# Editing a minibinder against the rubella virus helicase domain

The surface this binder covers is a patch of helices rich in leucine and alanine, with exposed backbone groups and charged residues around its rim. It belongs to the helicase C-terminal domain of rubella virus non-structural polyprotein p200. The binder, a 72-residue minibinder, meets it with its third and fourth helices and a loop.

Target sequence: RHTWRFPDCWAARLRAGLDYDVEGEHAGTFACNLWDGRQVDLHLAFSRETVRRLHEAGIRAYTVREAQGMSVGTACIHVGRDGTDVALALTRDLAIVSLTRASDALYLHELEDGSLRAAGLSAFLDAGALAELKEVPAGID

Starting binder sequence: MEELLRLREELKTASADEFAEIMKRVKRRPEIFSHFAVRNIRSIAREEGAEGGRKYLLMIVSGLINYKEEQQ

Predicted starting complex, target first:
Amino acid sequence: RHTWRFPDCWAARLRAGLDYDVEGEHAGTFACNLWDGRQVDLHLAFSRETVRRLHEAGIRAYTVREAQGMSVGTACIHVGRDGTDVALALTRDLAIVSLTRASDALYLHELEDGSLRAAGLSAFLDAGALAELKEVPAGID
Amino acid sequence: MEELLRLREELKTASADEFAEIMKRVKRRPEIFSHFAVRNIRSIAREEGAEGGRKYLLMIVSGLINYKEEQQ
Repeated sequence: RHTWRFPDCWAARLRAGLDYDVEGEHAGTFACNLWDGRQVDLHLAFSRETVRRLHEAGIRAYTVREAQGMSVGTACIHVGRDGTDVALALTRDLAIVSLTRASDALYLHELEDGSLRAAGLSAFLDAGALAELKEVPAGID
Repeated sequence: MEELLRLREELKTASADEFAEIMKRVKRRPEIFSHFAVRNIRSIAREEGAEGGRKYLLMIVSGLINYKEEQQ
């Protein structure tokens, strides 16, 4: 069982969405919304090509693999429609790393239309299906 | 690696019936295809049909192959 620096409500979403045995540190709120261009502590992408595209756009970013072990208040995950981005976002271990860096809020950015759905991440948005799961008991298979 | 290469070649020309059989094999390999991935493939196939699911799984398999080759 893992304990992370985010509220229980986000932990419950991760348990439901990834079958990841995780507990939050406290009661509180966590927001997961589409990125609106605001400043965040950490910008992430799955592939090095997407990181390069972000750098060309003036956004300093890291791959999810490089960000392993980092802990921040806010993060943004940028996703393109290329198969490497999609495949890596669907890899459980990398999905967990990407979704667990932030303690307060997470933003998701579609570099191309439909990229979050293709990467399986749209369900984690506050407007997504996983946010509608109420009172999911911890540790139940 | 050999399983991914075989899957990619099979997916290039798979019929709807062949895609259904491929999905059974995909579900038997959770160390390659997480339940998260399988759920998303099924969701897309439900909405876009077997052809949409085939193209999507082909993209995933191709992406995994690219990533593994980059690791070398």

All structures and outcomes here are computed predictions, untested by experiment. Each trial edits the template, meaning the best design so far, and is compared with it. Residues belong to the binder unless marked as the target's.

## Trial 1: H35→D + N40→A + E48→K

Problem: In helix 3, H35 has no lasting contact, N40 hydrogen-bonds to the backbone of target R117, and E48 forms a salt bridge with that arginine. What happens when all three change?

Solution: Predicted binding is weaker, and the template stays. The binder shifts, A40 rests on target L90, K48 only grazes target residues 136–138, and D35 remains free. E47 also loses its bridge to target R117, so releasing that arginine is a plausible cause.

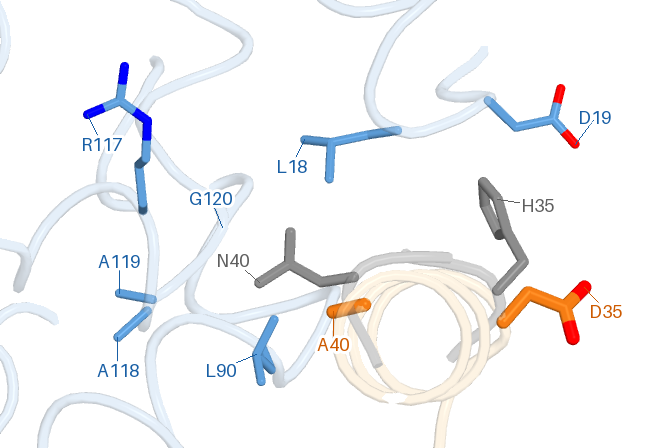
N40→A and H35→D with target L18, L90 and R117, showing old side chains in gray, new ones in orange and target residues in blue. Throughout, dashed lines are the polar contacts of just the one model drawn; only those that persist from model to model count as bonds in the text.

## Trial 2: S34→T + M59→A

Problem: Loop residue S34 hydrogen-bonds to the backbone of target L90, while M59 in helix 4 lies against target G83 and V86. How do threonine and alanine fare?

Solution: The design ranks far lower and is dropped. The prediction cannot place the binder reliably, so there are no new contacts to read. Either threonine's extra methyl or the loss of methionine's packing could be responsible.

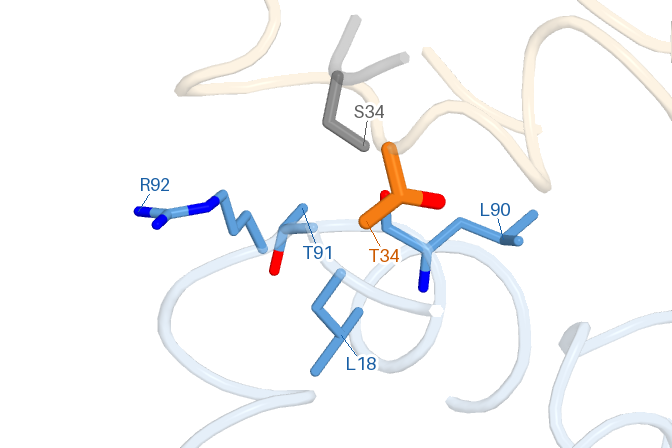
S34→T with target L18, L90, T91 and R92.

## Trial 3: S34→V

Problem: What if only S34 changes, trading the hydroxyl that bonds to target L90 for valine's nonpolar branches?

Solution: This edit comes out far behind in the prediction, with no dependable binding position, and S34 stays. Valine's side chain cannot make the hydrogen bond and, like threonine's, branches close to the backbone, which may crowd the loop.

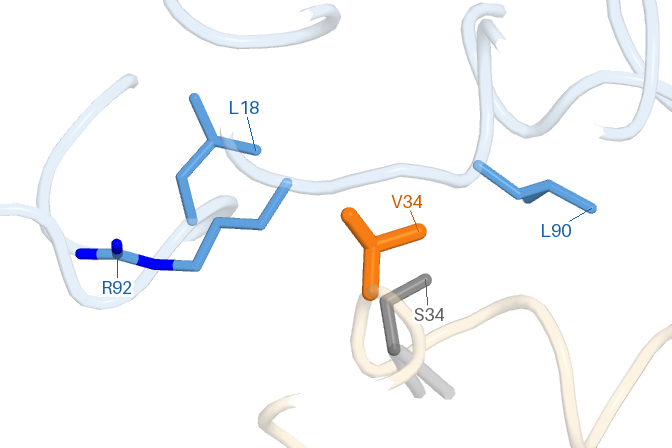
S34→V with target L18, L90 and R92, the old binder overlaid on the new pose.

## Trial 4: R39→K

Problem: R39 in helix 3 hydrogen-bonds to the backbone of target G17. Does a different positive side chain matter?

Solution: Predicted binding is stronger, and this becomes the template. K39 merely brushes target A16. Elsewhere, I44 settles against target A138, and E48 meets target P137 and bonds to the backbone of target A138, while M59 leaves target G83. The gain may come from this fit against the target's terminal loop more than from lysine's own contact.

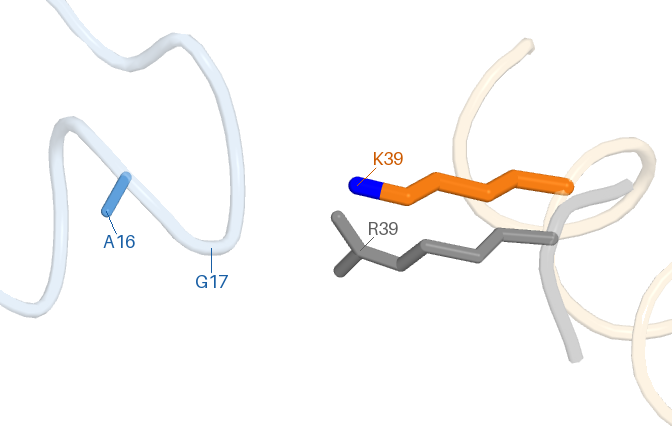
R39→K with target A16 and G17.

## Trial 5: F36→R + N66→K

Problem: F36 in helix 3 sits among target L18, L90, A95, G120 and F124, and N66 in helix 4 hydrogen-bonds to target T84. What do two positive residues do here?

Solution: The pair ranks higher and enters the template. R36 still lies against target L18 and L90 and adds hydrogen bonds to the backbone of target A89, L90, A119 and G120. K66 forms salt bridges with target E49 and D82. Arginine probably suits this pocket because its stem covers the leucines while its tip reaches carbonyl oxygens, though neither edit can be credited alone.

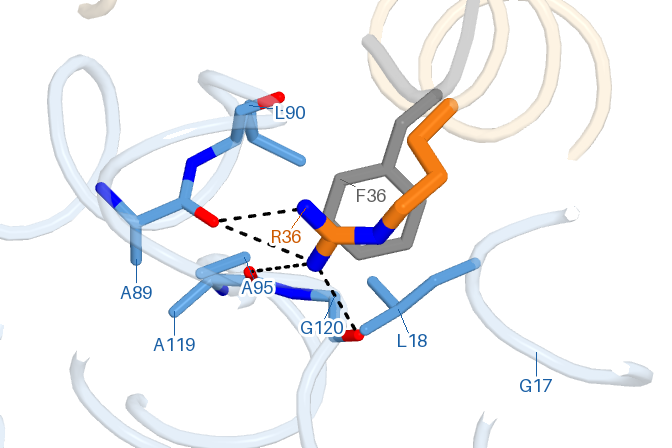
F36→R with target L18, A89, L90, A119 and G120.

## Trial 6: Y56→M

Problem: Y56 in helix 4 touches target V86, A118 and A138 and hydrogen-bonds to the backbone of target A118. How does methionine compare?

Solution: The edit is predicted to weaken binding, so Y56 stays. M56 keeps only the packing against target A118, and K66 loses its bridge to target D82, although N40 and M59 gain contacts. A flexible chain apparently cannot replace both tyrosine's broad ring and its hydroxyl.

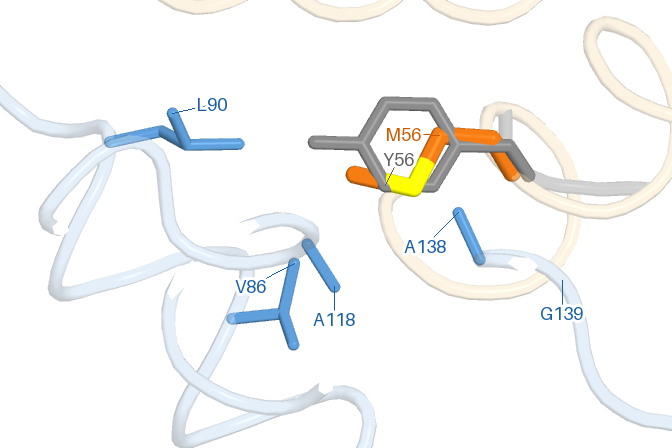
Y56→M with target V86, A118 and A138.

## Trial 7: S34→D + R36→E + K66→E

Problem: S34 and R36 bond to the backbone around target L90, and K66 pairs with target E49 and D82. What follows if all three become acidic?

Solution: Predicted binding is far weaker, with no trustworthy placement, and the template is kept. Carboxylates cannot donate hydrogen bonds to backbone carbonyls, and E66 would face the target's acids. Any of these mismatches could contribute.

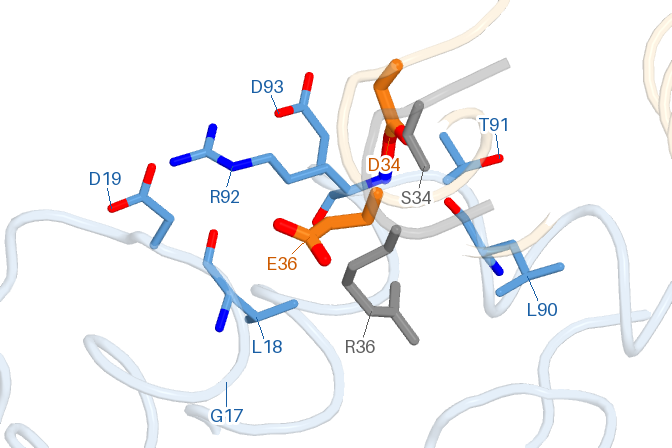
R36→E and S34→D with target L18, D19, L90 and R92.

## Trial 8: K68→L

Problem: K68, in helix 4, makes no consistent contact with the target. What does leucine change?

Solution: The design ranks about level with the template and is not adopted. L68 also stays clear of the target, which probably explains the indifference, although M59 picks up a contact with target G139.

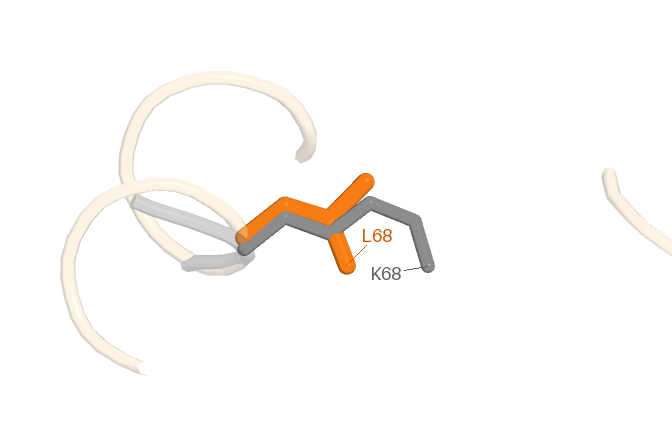
K68→L, with no target residue near enough to draw.

## Trial 9: S34→F

Problem: S34 still bonds to the backbone of target L90. How does an aromatic ring do in its place?

Solution: It comes out behind in the prediction, and serine stays. F34 leans on target R92 without the hydrogen bond, and both E47 and E48 lose their bridges to target R117, despite some gains elsewhere. The setback is smaller than with valine, suggesting that bulk alone does not decide what fits here.

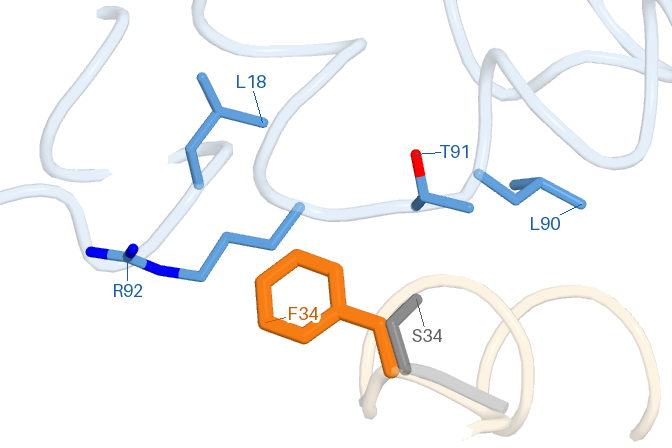
S34→F with target L18, L90, T91 and R92.

## Trial 10: K39→R + M59→K

Problem: K39 has no stable partner, and M59 rests against target V86. What comes of restoring arginine at 39 while putting lysine at 59?

Solution: Predicted binding is essentially unchanged, and the template stays. R39 skims target G17. K59 lies along target D82 and G83, bonds to the backbone of target R81 and bridges to target D141. These gains may be offset by the nearby positive charge of target R81 and by K66 losing its bridge to target D82.

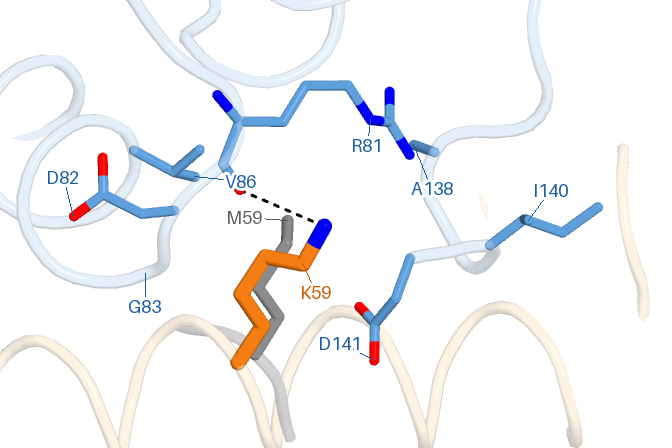
M59→K with target R81, D82, G83 and D141.

## Trial 11: R36→I + E47→Y

Problem: R36 combines backbone hydrogen bonds with packing against target L18 and L90, and E47 in helix 3 bridges to target R117. What happens with uncharged replacements?

Solution: The design ranks far lower and is set aside. I36 touches target G120 and F124 but makes none of arginine's hydrogen bonds, and Y47 finds no lasting partner. E48 also loses its hold on target R117, P137 and A138. New contacts from S34 and H35 seem unable to make up for losses at both ends of helix 3.

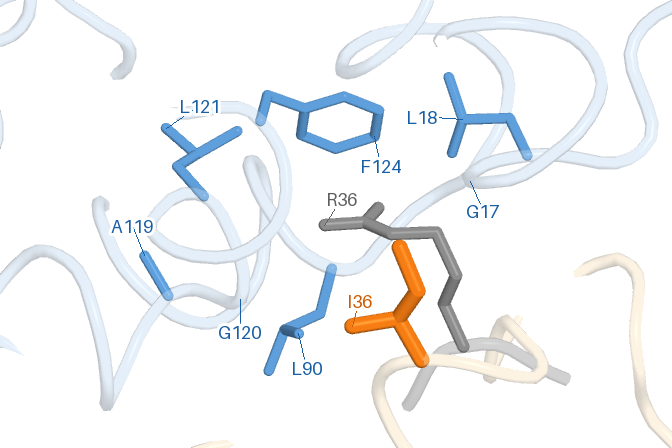
R36→I with target L18, L90, G120 and F124.

## Trial 12: A37→T + G63→T

Problem: A37 in helix 3 sits against target L90, and the backbone of G63 in helix 4 hydrogen-bonds to target T84. What does threonine do at both sites?

Solution: The pair is predicted to weaken binding greatly and is not kept. No reliable complex emerges. These small residues probably let the helices approach the target closely, and threonine, also a poor helix former, may obstruct either site.

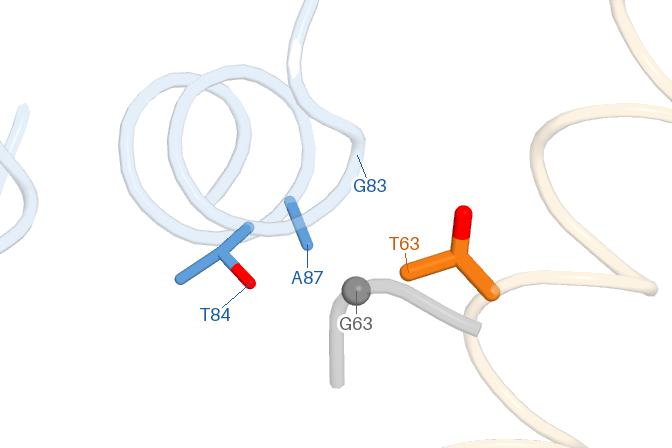
G63→T with target G83, T84 and A87.

## Trial 13: A37→M + Y56→R + G63→Y

Problem: A37 and G63 meet target L90 and T84, while Y56 spans target V86, A118 and A138. How does the design respond to methionine and tyrosine at the small positions and arginine at 56?

Solution: It falls far behind in the prediction, its position on the target is uncertain, and the template stands. Crowding at 37 or 63 would fit the previous trial, but removing the ring at 56 may also contribute.

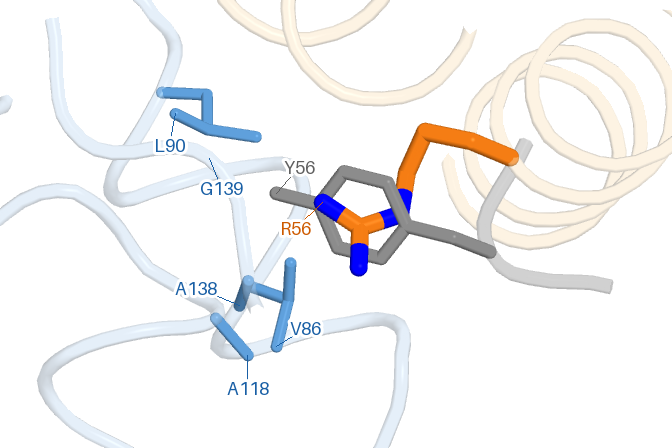
Y56→R with target V86, L90, A118 and A138.

## Trial 14: K55→Y + K66→H

Problem: In helix 4, K55 touches target G139 and bridges to target D141, while K66 bridges to target E49 and D82. What if rings replace both lysines?

Solution: Predicted binding is weaker, so both lysines stay. Y55 lies against target G139 and D141 and hydrogen-bonds to the latter, while H66 hardly reaches target T84. E48 gains backbone bonds but loses its bridge to target R117. The lost charge pairs are the likely cost.

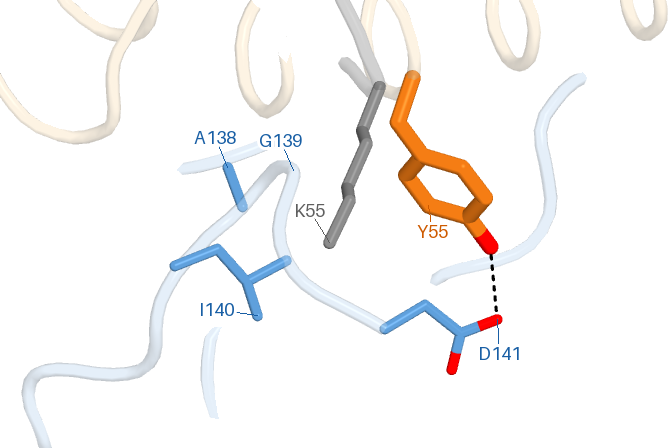
K55→Y with target A138, G139, I140 and D141.

## Trial 15: E48→F

Problem: E48 bridges to target R117, touches target P137 and bonds to the backbone of target A138. How does phenylalanine fare there?

Solution: It ranks lower, and E48 is retained. F48 rests on target P137 and I140 but can make neither polar contact, and I44 loses touch with target A138. This site appears to reward glutamate's polar bonds more than added nonpolar surface.

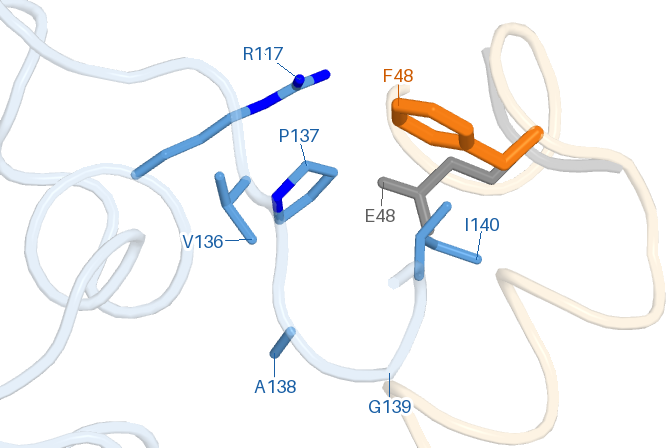
E48→F with target R117, P137, A138 and I140.

## Trial 16: S15→N + K39→R + M59→K

Problem: Neither loop residue S15 nor K39 holds a steady contact, and M59 rests against target V86. What happens when asparagine at 15 joins the edits of trial 10?

Solution: The design comes out slightly ahead in the prediction and becomes the template. N15 stays off the target, and R39 only grazes target G17. K59 bonds to the backbone of target R81, A138 and I140 and touches target G83 and G139, possibly tying two target loops together. However, it remains near the charge of target R81, R36 loses contact with target L18, and K66 loses its bridge to target D82. Only S15→N separates this design from trial 10, and no contact at 15 explains the small difference.

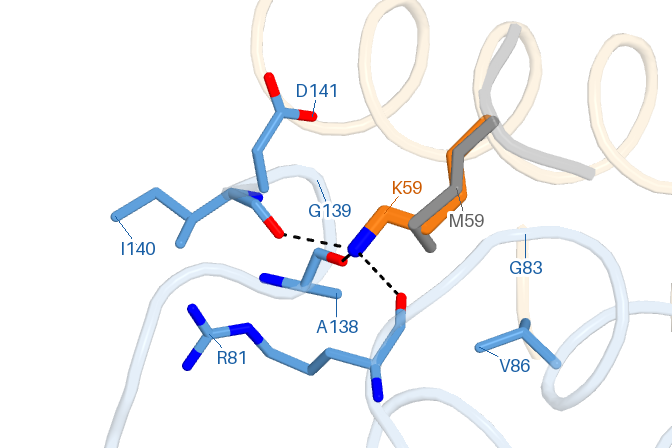
M59→K with target R81, G83, A138, G139 and I140.

## The resulting design

The best design overall is that of trial 16, which ranks far higher than the start. It carries S15→N + F36→R + M59→K + N66→K, with position 39 back at its original arginine.

Final binder sequence: MEELLRLREELKTANADEFAEIMKRVKRRPEIFSHRAVRNIRSIAREEGAEGGRKYLLKIVSGLIKYKEEQQ

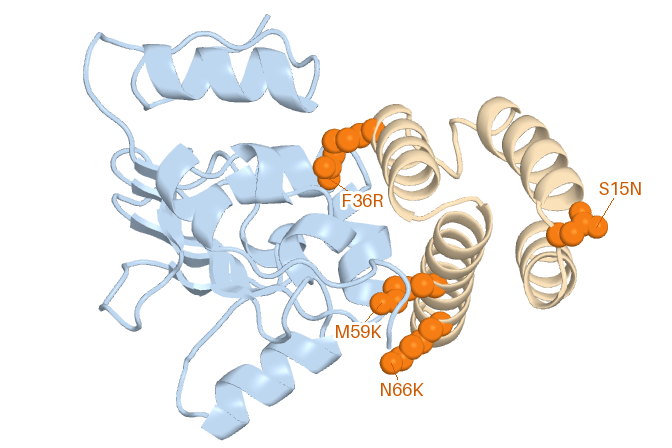
The whole final complex, with the target in pale blue, the binder in pale orange and side chains that differ from the start as orange spheres.

## What does this target want from a binder?

The predictions favor side chains that hydrogen-bond to the target's exposed backbone: serine at 34 for target L90, arginine at 36 for target A89 and G120, and tyrosine at 56 for target A118. Alongside them, A37, I60, L64 and Y67 cover the nonpolar stretch of target A87, L88 and L90. Small residues seem preferred at 37 and 63, although those positions only change together.

At the rim, the predictions favor complementary charges: glutamates at 47 and 48 for target R117, lysine at 66 for target E49, and probably lysine at 55 near the target's acidic end. Much of this evidence comes from combined edits, and lysine at 59 offers a slight predicted benefit at most.

The changes to avoid, by the same predictions, are replacing S34, especially with a residue branched near the backbone, enlarging 37 and 63 together, removing the hydrogen-bond donors at 36 or 56, and trading the rim's salt bridges for rings or like charges.